A tryptophan on a β-strand is the most distinctive residue of this site on an EthD domain-containing protein from Actinomycetes. The binder is a nanobody, numbered sequentially along its chain rather than by an antibody scheme. Nothing here is measured in a lab: every structure and every outcome is a computed prediction.

Target: MSYQISVCYGTPDDPAAFDEYYRTTHVPLAAKVPGLAGLSWGKCRSLDGSEPQFYAVAQLRFATEADLQQALASPEMKAAGKDVRNFATGGASMFVQQLESPLS

Starting nanobody: EVQLVESGGGLVQPGGSLRLSCAASGVTGSIVLVGWFRQAPGKGREFVATHVNFGGVVRTNYADSVKGRFTISRDNAGNSVYLQMNSLRAEDTAVYYCLFVVRYSSDVIDLRFYWGQGTQVTVSS

The nanobody's CDR3 runs along target strand residues A37 to W41, its CDR2 meets the helix bearing R23 to P28, and its framework lies against target K32, P34 and E76. Each mutant is compared with the parent sequence, meaning the best design up to that point.

Problem: CDR3 residue R112 sits near the like charge of target R61. What does R112L do?

Solution: Predicted affinity is essentially unchanged, and the parent stays. Leucine only grazes target A37 and R61, so the repulsion it removes probably costs little.

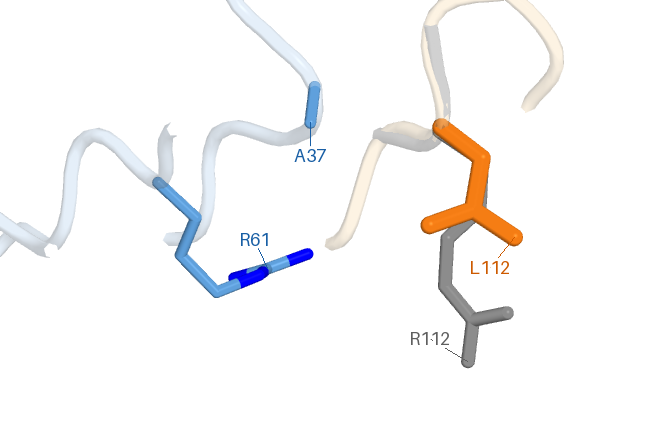
R112L beside target A37 and R61, with the old side chain gray, the new one orange and target residues blue. In every panel, a dashed line is a polar contact in that particular model; the text follows the consensus of the predictions, so the two can differ.

Problem: F54, in CDR2, rests on target helix residues R23 and V27. How does F54I fare?

Solution: It outperforms in silico and becomes the parent sequence. Isoleucine touches target T24 instead, while binder V52 and V57 lose their contacts with target P28 and T24. A compact, β-branched side chain may suit this helix surface better than a ring.

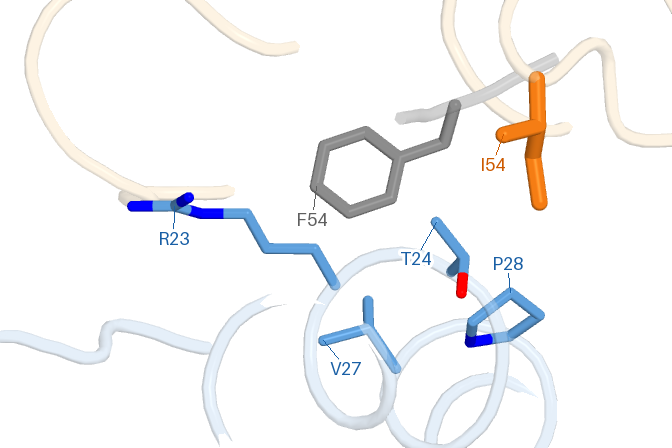
F54I with target R23, T24, V27 and P28.

Problem: Binder I54 lies against target T24. What follows from I54L?

Solution: The mutation is predicted to diminish binding, so isoleucine stays. Leucine reaches target V27, and the binder's V52 and V57 contacts return. Since the two isomers are equally large, shape seems to matter more than size or added contact.

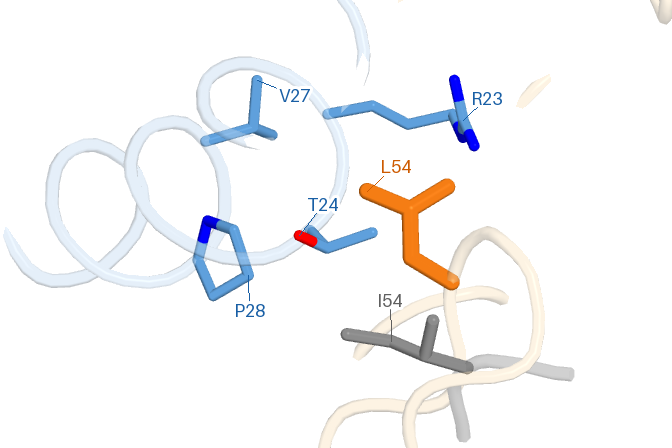
I54L with target R23, T24, V27 and P28.

Problem: CDR3 residue F113 nestles against target A31 and L36 to L39, and its backbone hydrogen-bonds to A37. What is the effect of F113I?

Solution: It is computed to be highly unfavorable, and no reliable complex emerges. A short, branched side chain probably cannot cover the nonpolar patch that the flat ring spans.

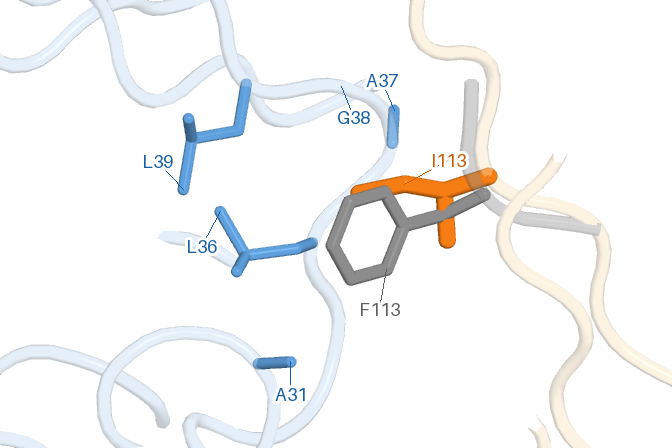
F113I laid onto the parent's pose, with target A31 and L36 to L39.

Problem: With the same ring on the same target patch, what does F113M give?

Solution: The mutant is much less likely to bind, by the model, which cannot place it with confidence. Methionine is long and nonpolar but flexible, suggesting that hydrophobicity alone is not enough.

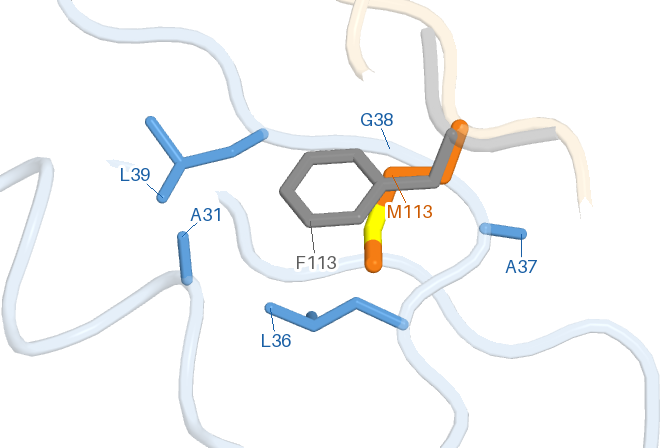
F113M laid onto the parent's pose, with target A31 and L36 to L39.

Problem: L111, in CDR3, leans on target L39 and pairs with it through a backbone hydrogen bond. How does L111G compare?

Solution: Predicted affinity decreases sharply, with no dependable binding mode. Glycine could still form the hydrogen bond, but it offers no side chain to bury and may loosen the pairing.

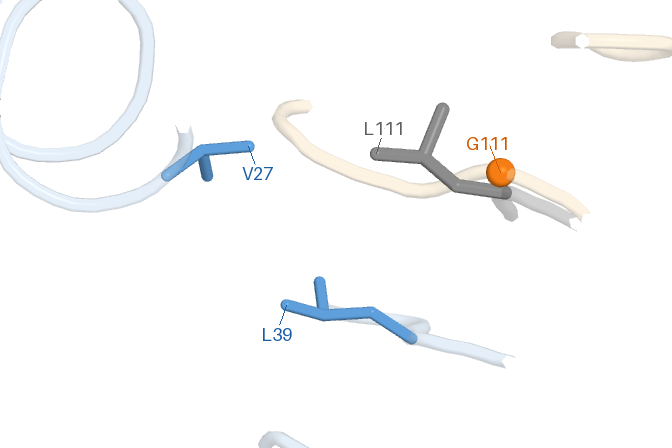
L111G laid onto the parent's pose, with target V27 and L39.

Problem: L99, at the base of CDR3, just brushes target A31. What happens with L99H?

Solution: It underperforms badly in silico, leaving the placement uncertain. So faint a contact does not explain this. Leucine may support the loop from within, where a polar ring fits poorly.

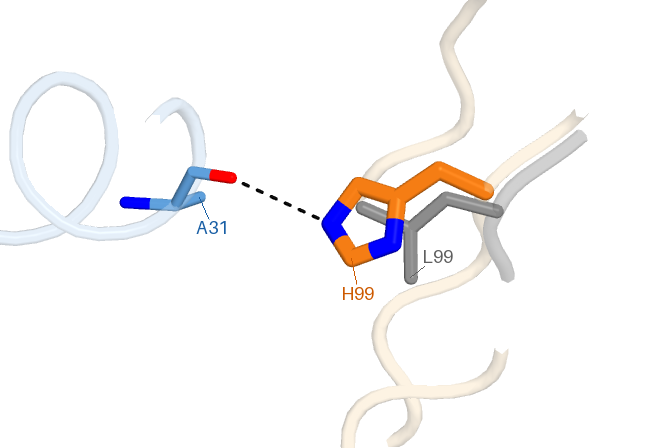
L99H near target A31.

Problem: Binder L111 meets target L39 through both side chain and backbone. What does L111Y do?

Solution: It is predicted to diminish binding greatly. Tyrosine keeps both L39 contacts and adds target V27, and binder V52 regains target P28, but framework F47 loses its backbone hydrogen bond to target E76. The larger ring may push the nanobody out of position.

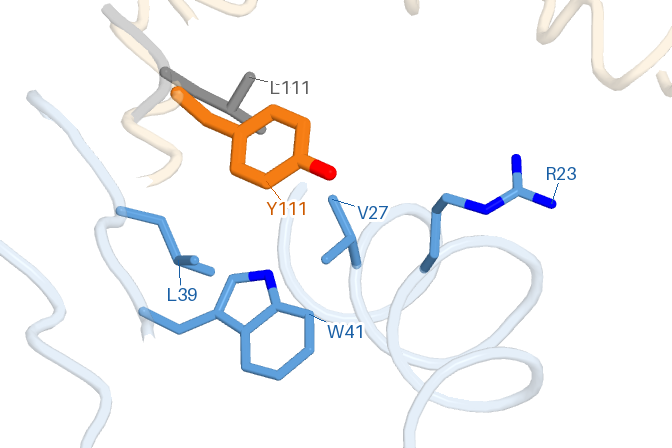
L111Y with target R23, V27, L39 and W41.

Problem: CDR3 residue I109 touches target Y22, R23 and W41, and pairs with the W41 backbone. What is expected of I109G?

Solution: Predicted affinity increases, and this mutant is the new parent sequence. The backbone bond survives, and binder L111 now reaches target W41. Removing the side chain may let the loop settle closer to the tryptophan.

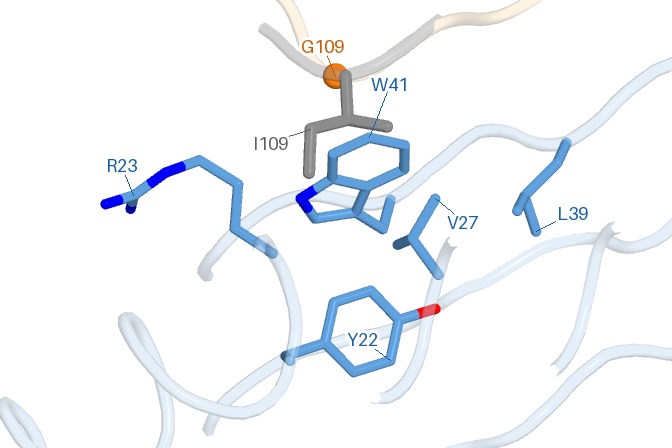
I109G with target Y22, R23, V27, L39 and W41.

Problem: With G109 in place, binder L111 touches target W41 as well as L39. How does L111Y fare in this setting?

Solution: It is again computed to be highly unfavorable. Tyrosine trades target W41 for V27, and binder L33 and V52 gain target P28. Binder R45, F47 and D110 lose contacts with target P34, E76 and S40, respectively, which suggests the ring still displaces the binder.

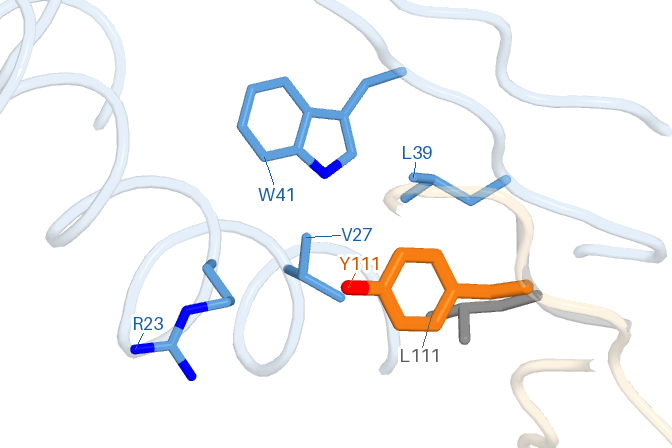
L111Y in the G109 parent, with target R23, V27, L39 and W41.

Problem: Binder G109 meets target W41 only through a backbone hydrogen bond. What does G109R bring?

Solution: It underperforms in silico, and glycine stays. Arginine keeps the bond and adds side-chain contact with W41. Both isoleucine and arginine trail glycine, so the loop may need room or flexibility here.

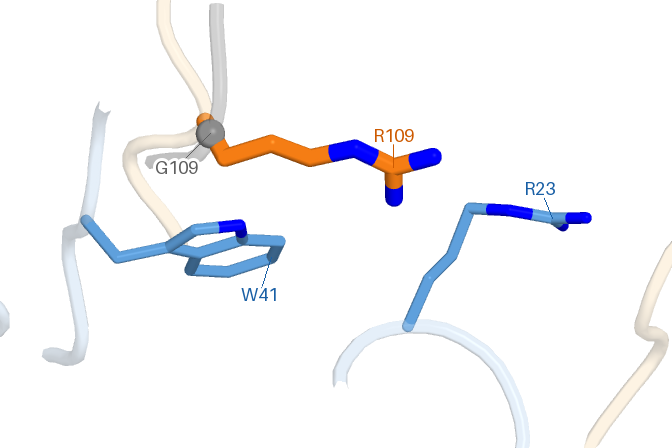
G109R with target R23 and W41.

Problem: L33, in CDR1, sits against target A31. What results from L33I?

Solution: The mutation is predicted to boost binding and is carried into the parent sequence. Isoleucine only skims target P28 and A31, while binder V52 returns to P28. The benefit may be indirect, with CDR2 seated better on the helix.

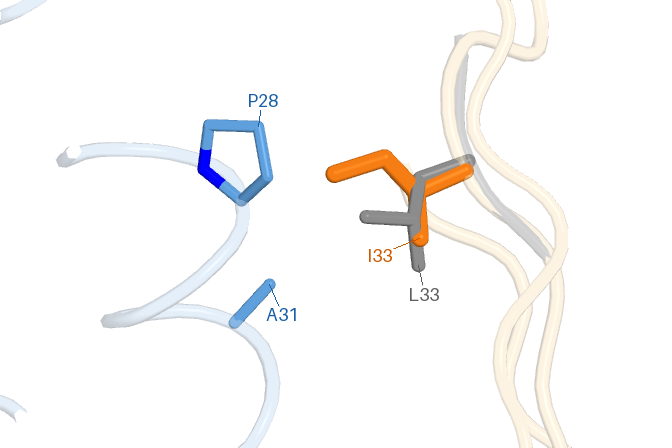
L33I with target P28 and A31.

Problem: Binder F113 still covers target A31 and L36 to L39. How does F113R compare?

Solution: Predicted affinity decreases steeply, and no trustworthy arrangement is found. Arginine would probably bury a charge among nonpolar groups, with no acidic partner.

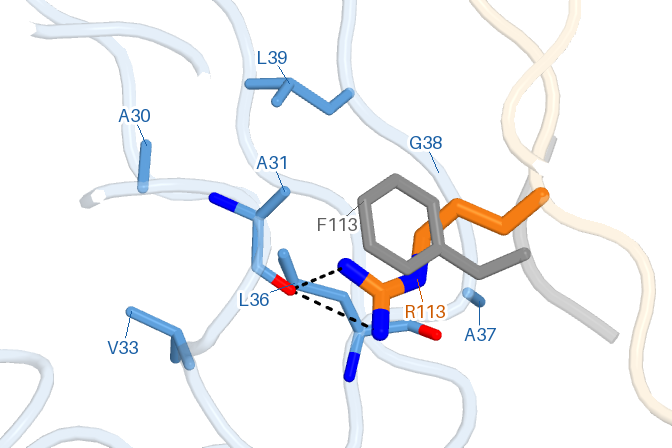
F113R with target A30, A31, V33 and L36 to L39.

Problem: Binder L111 pairs with the target L39 backbone and rests on W41. What does L111N do?

Solution: The mutant is far less likely to bind, by the model, and its position is unresolved. Asparagine is near leucine in size, but its polar amide is probably costly to bury here.

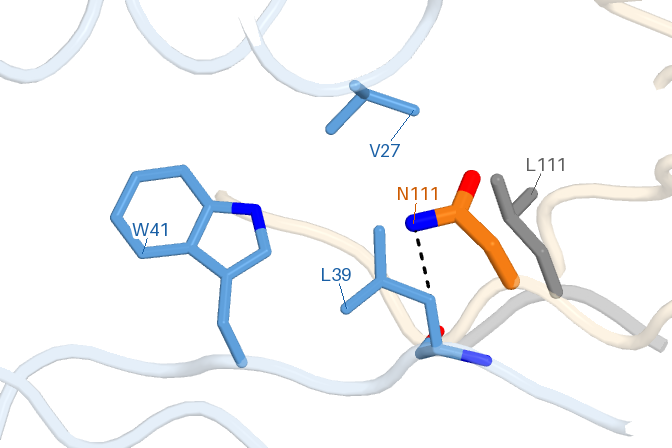
L111N with target V27, L39 and W41.

Problem: Binder F113 spans the patch from target A31 to L39 and hydrogen-bonds to A37. What is the outcome of F113L?

Solution: It underperforms by a wide margin in silico. Leucine keeps the hydrogen bond and most contacts but misses target L39. Binder I33 settles on target P28, while framework F37, R45 and N61 lose their links to target P34, Q70 and K32. The ring's full reach may position the whole nanobody.

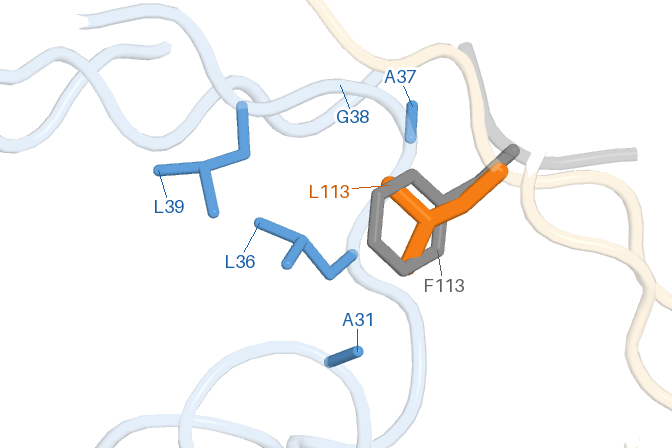
F113L with target A31 and L36 to L39.

Problem: In the current parent, binder R112 makes only glancing contact with target A37. What follows from R112G?

Solution: It is computed to be unfavorable. Glycine keeps the same faint contact, so contacts do not account for the result. Because leucine was tolerated, a side chain here may simply help keep the backbone extended.

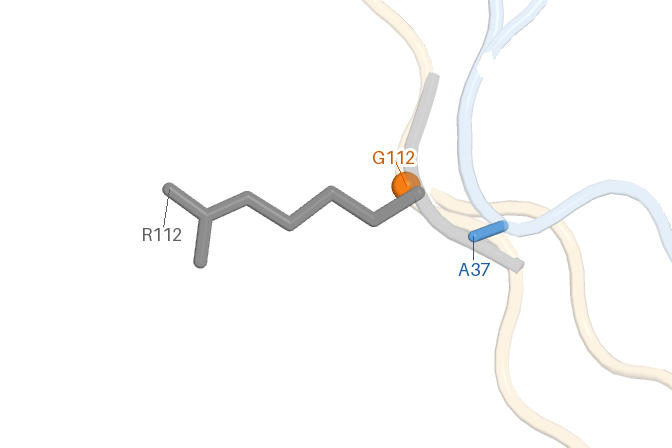
R112G beside target A37.

Problem: The ring of binder F113 lies on target A31 and L36 to L39. What does F113D give?

Solution: It is predicted to diminish binding severely, and no credible complex forms in the model. Aspartate is short and charged, so it likely leaves the patch uncovered and is costly to strip of water.

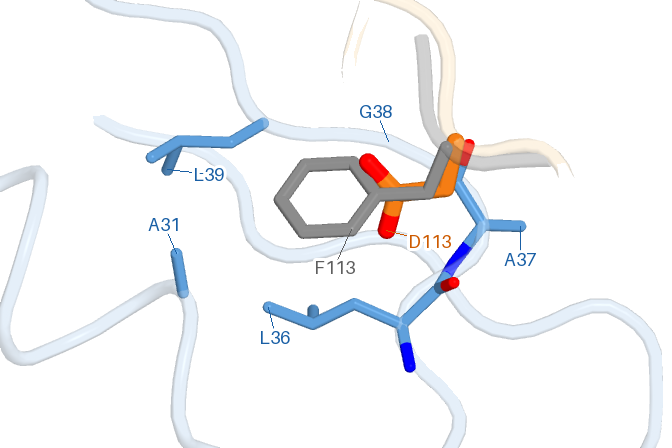
F113D laid onto the parent's pose, with target A31 and L36 to L39.

The best design overall carries F54I, I109G and L33I. It far outperforms the starting nanobody in silico, and its interface is predicted with confidence.

Final nanobody: EVQLVESGGGLVQPGGSLRLSCAASGVTGSIVIVGWFRQAPGKGREFVATHVNIGGVVRTNYADSVKGRFTISRDNAGNSVYLQMNSLRAEDTAVYYCLFVVRYSSDVGDLRFYWGQGTQVTVSS

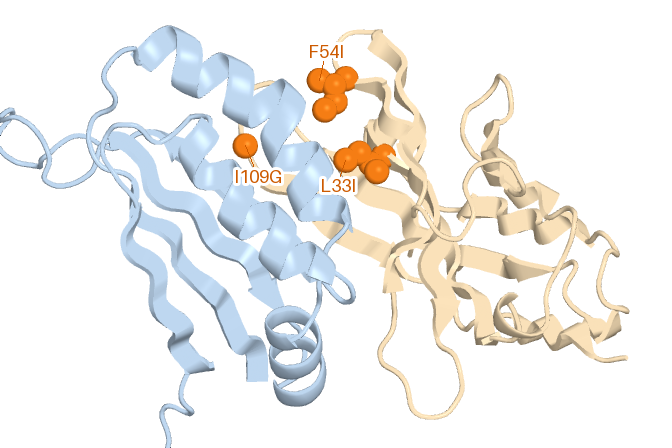
The final complex, with the target pale blue, the binder pale orange and the side chains that differ from the start as orange spheres.

The predictions favor a CDR3 that pairs with the target strand, with the backbones of binder 109, 111 and 113 bonding to target W41, L39 and A37. Position 113 wants phenylalanine on the nonpolar patch, as aliphatic and charged replacements all fare much worse. Position 111 wants leucine against target W41, rather than glycine, a polar amide or a bulky tyrosine. Glycine does best at 109, whereas 112 accepts arginine or leucine but suffers with glycine. Leucine at 99 is preferred over histidine despite its minimal contact.

Along the target helix, the predictions favor isoleucine at binder 33 and 54, near target P28. The salt bridge from binder D110 to target R61 persists, as do framework contacts from F37, R45, F47, N61 and W115, though none of these positions is tested. Avoid adding bulk merely to gain contacts, and avoid polar or charged side chains at binder 111 and 113.